# A nanobody against an XRE family transcriptional regulator

The site on this XRE family transcriptional regulator poses a problem of mixed chemistry. Aromatic rings lie on its helices, close to charged side chains and stretches of polar loop. A binder has to cover the rings while finding partners for the polar groups it buries along with them. The structures and binding effects described here all come from computation, and none has been observed in an experiment.

Target sequence: MSSVRTNTMVLKNRVREFTENKGITIYKFAKDVGISFNTGYRLSNDPTHLPSITVLEAICDYYKVDPNEIIYRID

Starting nanobody (VHH): QVQLVESGGGSVQAGGSLRLSCAASGYTFSINVMGWFRQAPGKEREGVAALDTGDGDTYYADSVKGRFTVSLDNAKNTVYLQMNSLKPEDTALYYCAALVLIRTRSGGITSHEYWGQGTQVTVSA

Co-folded model of the target and the binder:
Amino acid sequence: MSSVRTNTMVLKNRVREFTENKGITIYKFAKDVGISFNTGYRLSNDPTHLPSITVLEAICDYYKVDPNEIIYRID
Amino acid sequence: QVQLVESGGGSVQAGGSLRLSCAASGYTFSINVMGWFRQAPGKEREGVAALDTGDGDTYYADSVKGRFTVSLDNAKNTVYLQMNSLKPEDTALYYCAALVLIRTRSGGITSHEYWGQGTQVTVSA
């Protein structure tokens, strides 16, 4: 069972990879950025969960990175 | 492999208290965080509380702050969850979880989660 629909671009988060590359836990990531424990956990464990604009800004501001470090597109 | 065994669940009236325990055993990959998640019927599993074993930092869901306290006995590799002022909405299956960061041969880091079987907490009105 498989159906592919490509009417629109699909975005995903790469927070798990981001925290792994830094050698930190998702819990420390969430605390440092100032987002909730459960928001951090969901980002790490569900790549289809997109951060809100506010959360994305908080991550990028804290780590001084562009959004493409945190979210990416899949065609 | 890390093995986690929970205990301490049960039934209690609203306003009551329970203390959960989770003992960790197995080969060490330096457990980085130990904590508690819960899942009520028909709901997604949610994080409740966690403790960083290195620096002692604690993390809590907003819904339990001020009522629940997570703590660790390093000598026994056992994490506790003290649950006070329990409410019916705290009724759930509570899971112990451990997060381990493992260094790969290439020098990278991967994160791994280990889970207990769960212990039931039921809070009646």
């Amino acid at each position: 069972m498989s159906s592919v629909r490509t009417n629109t671009m699909v975005l995903k988060n790469r927070v798990r990879e981001f925290t792994e590359n830094k050698g930190i836990t998702i819990y420390k990531f969430a605390k440092d950025v100032g987002i909730s424990f459960n928001t951090g956990y969901r980002l790490s464990n569900d790549p289809t969960h997109l951060p809100s604009i506010t959360v994305l800004e908080a991550i990028c501001d804290y780590y001084k990175v562009d959004p493409n470090e945190i979210i990416y597109r899949i065609d | 492999q890390v093995q986690l065994v929970e205990s301490g669940g049960g039934s209690v009236q609203a306003g009551g208290s329970l203390r959960l325990s989770c003992a960790a055993s197995g080969y060490t990959f330096s457990i980085n965080v130990m904590g508690w998640f819960r899942q009520a019927p028909g709901k997604e599993r949610e994080g409740v509380a966690a403790l960083d074993t290195g620096d002692g930092d604690t993390y809590y869901a907003d819904s339990v702050k001020g009522r629940f306290t997570v703590s660790l006995d390093n000598a026994k590799n056992t994490v506790y969850l003290q649950m006070n002022s329990l409410k019916p909405e705290d009724t759930a299956l509570y899971y112990c979880a451990a997060l381990v960061l493992i260094r790969t041969r290439s020098g990278g880091i991967t994160s791994h989660e280990y889970w207990g079987q769960g212990t039931q907490v039921t809070v009646s009105a």

Residues are numbered sequentially along each chain, without an antibody numbering scheme.

In the starting model, the binder's V33, A50, Y59 and L99 surround target Y27, and binder D57 forms a salt bridge with target K31. Framework residues F37 and W115 join E113 of CDR3 against target Y41. Elsewhere in CDR3, L101 and I109 rest on the target's G23–T25 loop, while S111 hydrogen bonds to target R16 and E20. Each round is built on and compared with the current lead, the best design so far, which at first is this starting nanobody.

## CDR3, from the charged helix to the aromatic rings

Round 1 makes the replacement L99F in CDR3, and the predicted effect is neutral. The leucine packs against target T25 and Y27, whereas the phenylalanine reaches target I26, F37 and Y41. Binder E113 gains a salt bridge with target R16, but binder F37, A50 and Y59 each give up some packing. The ring seems to exchange one set of contacts for another, and the current lead keeps its leucine.

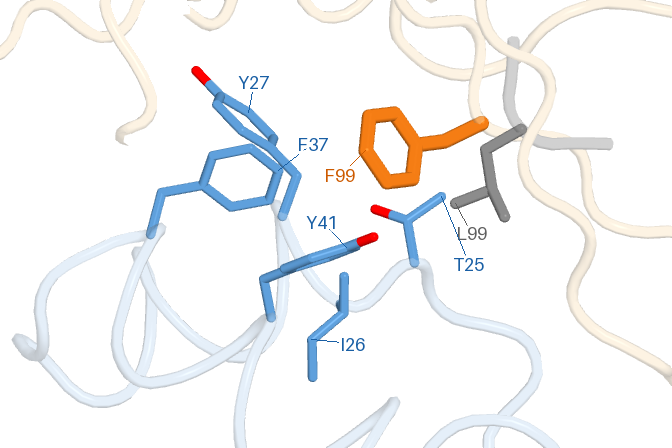
L99F with target T25, I26, Y27, F37 and Y41, showing the old side chain in gray, the new one in orange and target residues in blue. Dashes in these pictures mark polar contacts in a single prediction; the description keeps to bonds found in a majority of the models.

In round 2, S111P has a negative predicted effect. The serine hydrogen bonds through its backbone to target R16 and E20, and through its hydroxyl to E20. Proline only packs on E20. It has no amide hydrogen and restricts the loop's shape, which probably explains the lost bonds. A new backbone bond between binder I109 and target E20 does not make up for them.

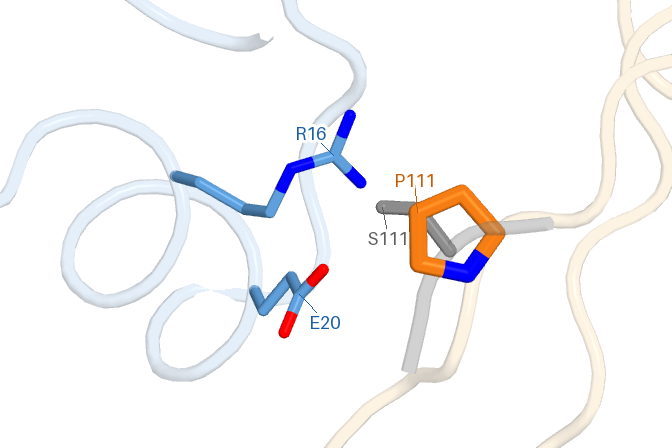
S111P beside target R16 and E20.

The predicted effect of E113Y, in round 3, is neutral. The glutamate packs on target Y41 and hydrogen bonds to target N45. Tyrosine keeps the Y41 contact and trades N45 for packing and a hydrogen bond with target Y27. The position evidently accepts a large uncharged side chain, though this one is not carried forward.

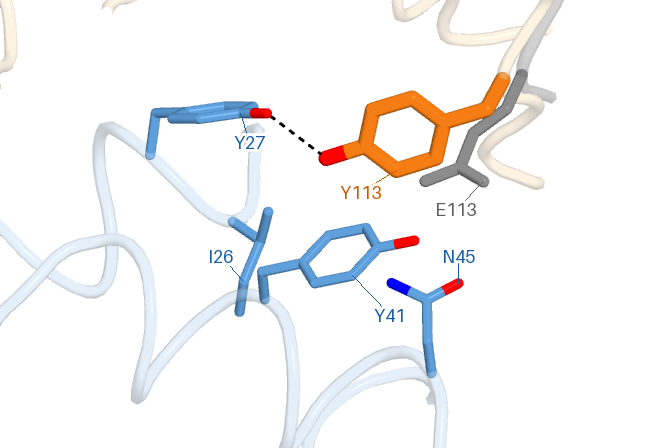
E113Y among target I26, Y27, Y41 and N45.

Round 4 tries S111D, with a negative predicted effect. The backbone bonds to target R16 and E20 survive, but a carboxylate now sits close to E20, where the serine offered a hydrogen bond. Repulsion between like charges is the likely cost. Binder L101 also loses touch with target I24, and a new salt bridge from binder E44 to target R42 is not enough to compensate.

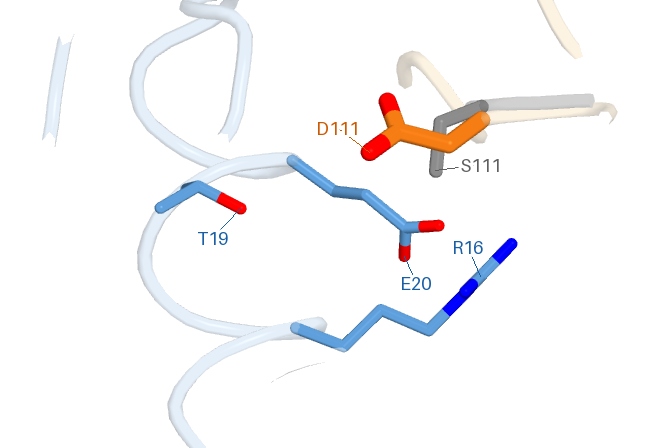
S111D near target R16, T19 and E20.

For L99D in round 5, the predicted effect is negative. Aspartate still touches target Y27 but loses the leucine's packing on target T25. Since phenylalanine is tolerated here, the trouble may be the cost of stripping water from a charged group in a spot that suits nonpolar ones.

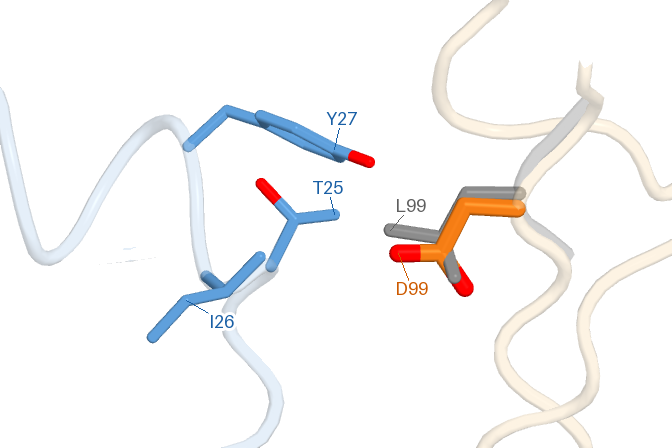
L99D next to target T25, I26 and Y27.

Round 6 trims a side chain with S111A, and the predicted effect is neutral. Alanine gives up the serine's side-chain hydrogen bond and packing with target E20, while retaining the backbone bonds to target R16 and E20. The hydroxyl therefore looks dispensable, and its loss alone is unlikely to explain the proline and aspartate results. Serine stays in the current lead.

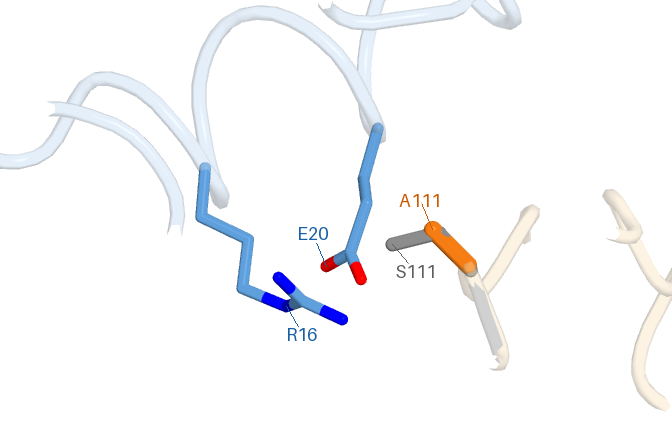
S111A with target R16 and E20.

Round 7 pairs T110I/E113M, and the predicted effect is positive. Binder T110 only grazes target E20, but isoleucine packs against it, presumably along the nonpolar part of the side chain. Methionine at 113 keeps the packing on target Y41, drops the hydrogen bond to target N45 and removes a charge beside the ring. Binder A50 loses its contact with target F37. Neither replacement is tested alone, so the credit belongs to the pair, and both enter the current lead.

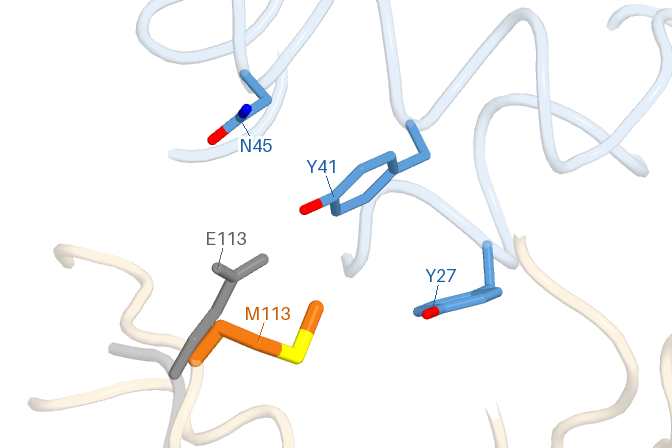
E113M, one of the paired replacements, with target Y27, Y41 and N45.

## The space beside target Y27 and F37

With A50V/L99V in round 8, the predicted effect is negative. At position 50 in CDR2, valine adds target F37 to the alanine's contact with target Y27. At 99, the shorter valine leaves target T25 and scarcely reaches Y27. Binder S111 also loses its side-chain bond to target E20. A gap left at 99 is a plausible cause, but a poor fit for branched valine at 50 cannot be excluded.

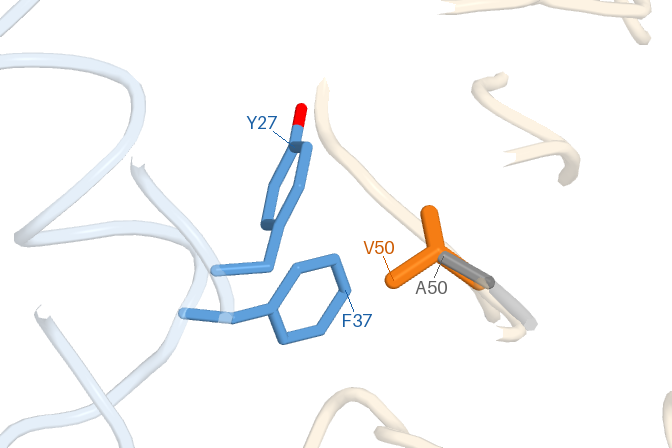
A50V, one of the paired replacements, beside target Y27 and F37.

Round 9 introduces A50M alone. Its predicted effect is positive, and it joins the current lead. Where alanine touches only target Y27, methionine packs on both Y27 and target F37, and binder M113 now reaches Y27 too. A long, flexible, nonpolar side chain appears well suited to filling the space beside these rings.

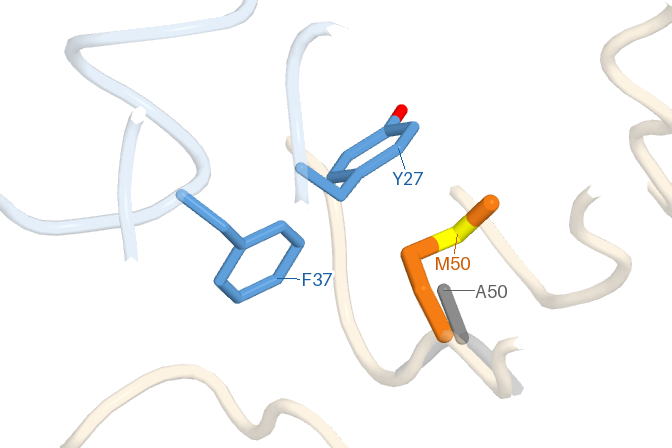
A50M beside target Y27 and F37.

## CDR3 around the target's helix and loop

S111N, in round 10, is neutral in its predicted effect. In the current lead, serine bonds to target R16 and E20 through both backbone and side chain. Asparagine retains the backbone bond to E20, bonds to the backbone of target I24 and I26, and packs on target T25. Packing shifts elsewhere, with gains for binder N32, F37 and D52 and losses for binder V33, Y59 and L99. This uncharged amide seems to find an equivalent arrangement, and it is not adopted.

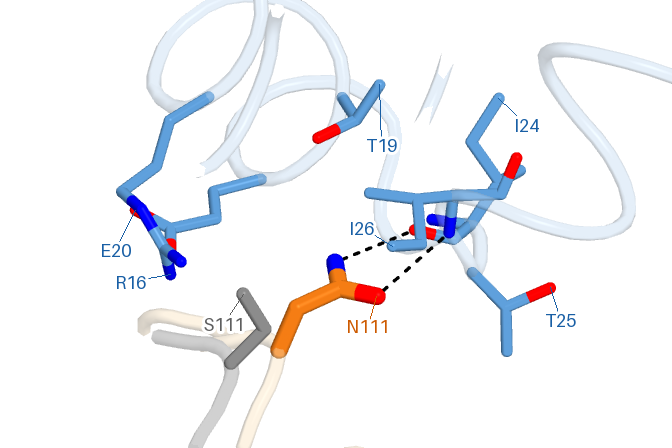
S111N among target R16, T19, E20, I24, T25 and I26.

Round 11 tests R105S, for a neutral predicted effect. Neither arginine nor serine makes a lasting contact with the target, which fits the result. Binder I109 picks up packing on target G23 without an evident benefit, and the current lead is unchanged.

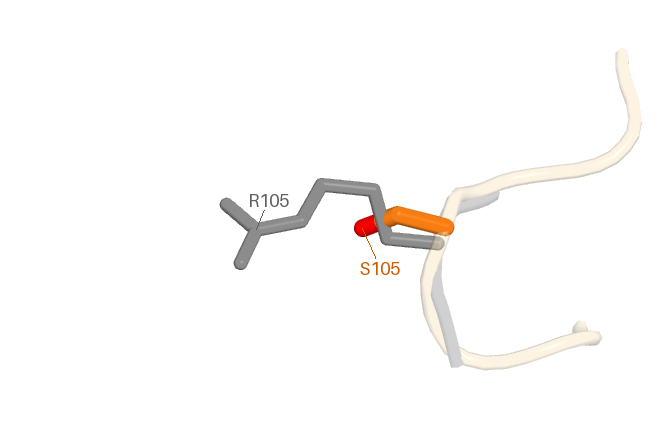
R105S, with no target residue close enough to be drawn.

## The rim of the aromatic patch

In round 12 the replacement is Y59W in CDR2, and the predicted effect is positive. Tyrosine packs on target Y27, K31 and F37. Tryptophan leaves K31, keeps both rings, extends to target S36 and N38, and adds a hydrogen bond from its backbone to Y27. Around it, binder N32, F37 and D52 gain packing on target T25, F37 and Y27 respectively, while binder L99 and M113 lose Y27. The broader ring probably covers this surface more fully, and W59 is carried forward.

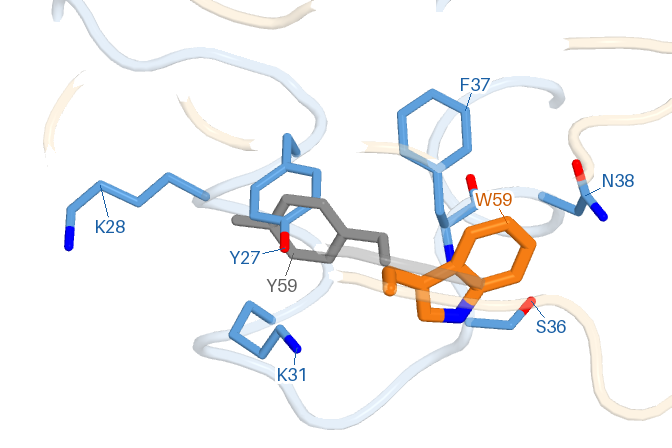
Y59W with target Y27, K28, K31, S36, F37 and N38.

The predicted effect of round 13, M113R, is negative. Arginine keeps the methionine's packing on target Y41 and adds packing and a hydrogen bond with target Y27. Binder D57 and W59 gain contacts, but the packing just acquired by binder N32, F37 and D52 disappears. Tyrosine at 113 makes the same kinds of contact in round 3 without a penalty, albeit in an earlier design. Arginine's positive charge, or the rearrangement around it, may therefore be responsible.

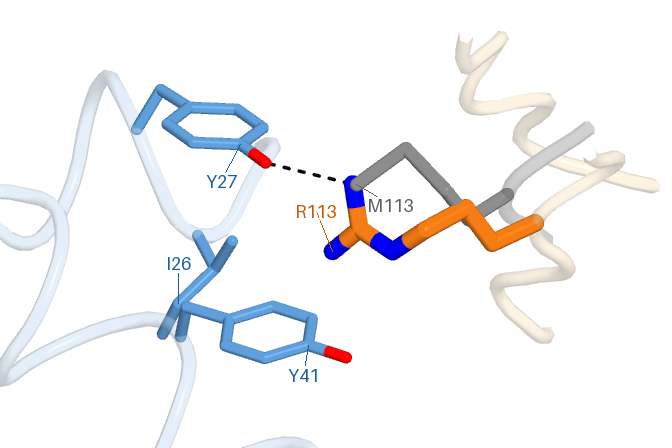
M113R near target I26, Y27 and Y41.

Round 14 changes CDR1 with N32R, and the predicted effect is neutral. Both side chains pack on target T25, and the added charge finds no partner. The position seems to tolerate the extra length without using it, so asparagine remains.

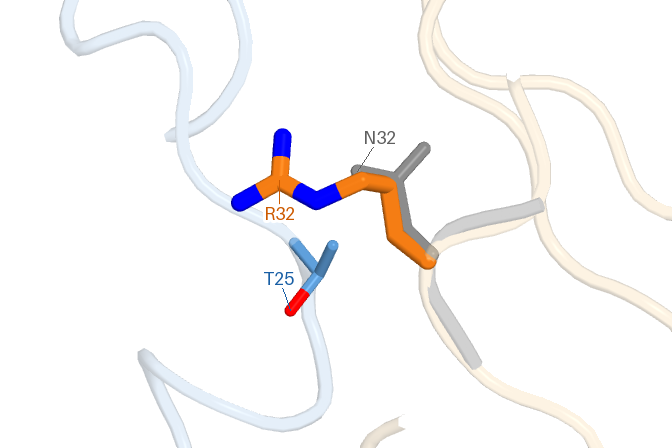
N32R beside target T25.

## Backbone contacts and the G23–T25 loop

For T58S/S111K in round 15, the predicted effect is strongly negative. In the current lead, the backbone of binder T58 bonds to target Y27 and K31, while binder S111 bonds to target R16 and E20. The variant yields no reliable model of the complex, so its contacts cannot explain the result. Lysine might crowd the site or repel R16, but that is conjecture, and the part played by T58S is unresolved.

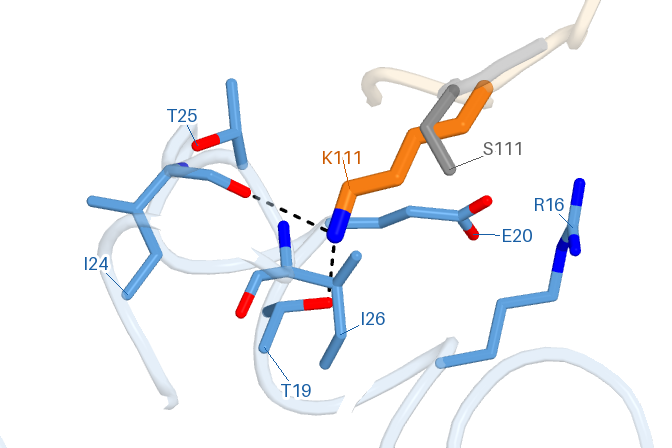
S111K, one of the paired replacements, with target R16, T19, E20, I24, T25 and I26.

Round 16 combines L101P/S111D, with a strongly negative predicted effect. Leucine at 101 packs on target I24 and T25, whereas proline barely brushes T25. The aspartate leaves target R16 and E20, packing on target T25 and I26 and bonding to the backbone of I26 and Y27. The whole binder shifts, and its N32 and V33 move from target T25 to the aromatic rings. S111D is already unfavorable alone in round 4, and proline may add to the damage by removing packing and constraining CDR3.

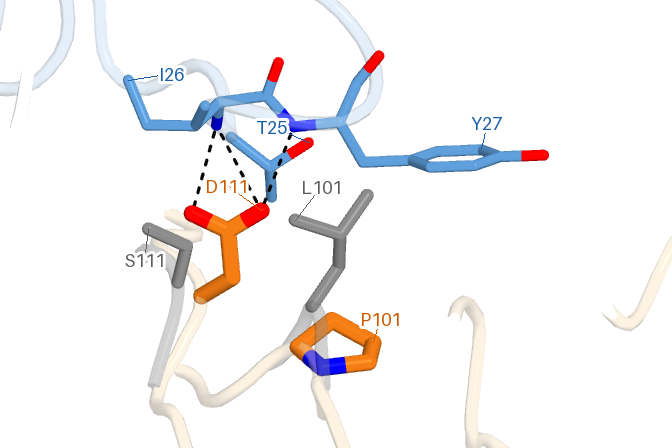
L101P/S111D with target T25, I26 and Y27, the old binder laid onto the new pose.

Round 17 tries L101M, whose predicted effect is neutral. Methionine preserves the leucine's contacts with target I24 and T25 and adds target G23. Either nonpolar side chain appears to cover the loop adequately, and the current lead keeps leucine.

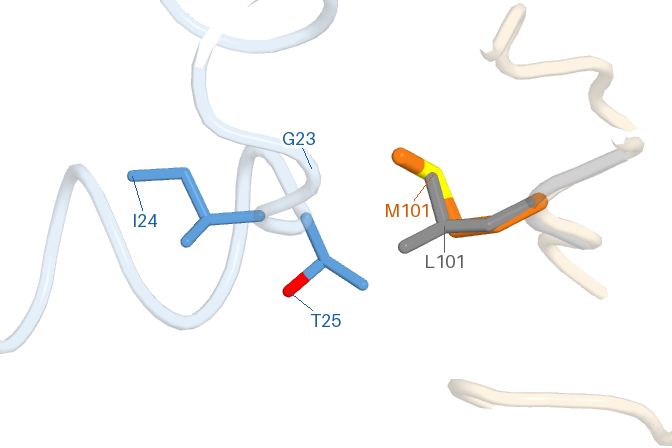
L101M against target G23, I24 and T25.

## What this target wants from a binder

The best design overall carries A50M/Y59W/T110I/E113M. Its interface is modelled with confidence, and it is predicted to bind far better than the starting nanobody.

Final sequence: QVQLVESGGGSVQAGGSLRLSCAASGYTFSINVMGWFRQAPGKEREGVAMLDTGDGDTWYADSVKGRFTVSLDNAKNTVYLQMNSLKPEDTALYYCAALVLIRTRSGGIISHMYWGQGTQVTVSA

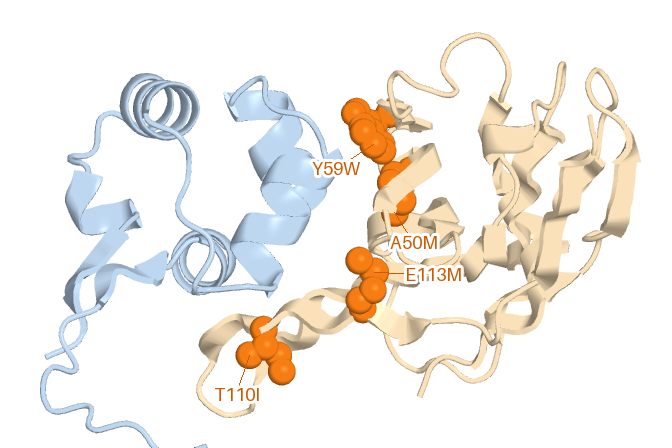
The whole final complex, with the target in pale blue, the binder in pale orange and the side chains that differ from the start as orange spheres.

The predictions favor generous nonpolar cover of target Y27, F37 and Y41. The clearest support is for methionine at binder position 50 and tryptophan at 59, each tested alone. Isoleucine at 110 and methionine at 113 are favored as a pair. Binder V33, F37 and W115 also pack on these rings, though they are never varied. Beside the target's G23–T25 loop, the predictions accept sizeable nonpolar residues: leucine or phenylalanine at binder 99, and leucine or methionine at 101.

Polar contacts frame this core, many of them made by the binder's backbone. Binder G47 bonds to target N38, binder residues 57 to 59 bond to target Y27, and binder D57 pairs with target K31. Binder position 111, facing target R16 and E20, does best with a small or modest uncharged residue that keeps its backbone amide hydrogen, such as serine, alanine or asparagine. Binder positions 32 and 105 are indifferent to the replacements tried.

The predictions argue against aspartate at binder 99 or 111, proline at 111 and arginine at 113. Valine at 50 and 99, serine at 58, proline at 101 and lysine at 111 appear only in unfavorable pairs, so they call for caution although their individual effects are unknown.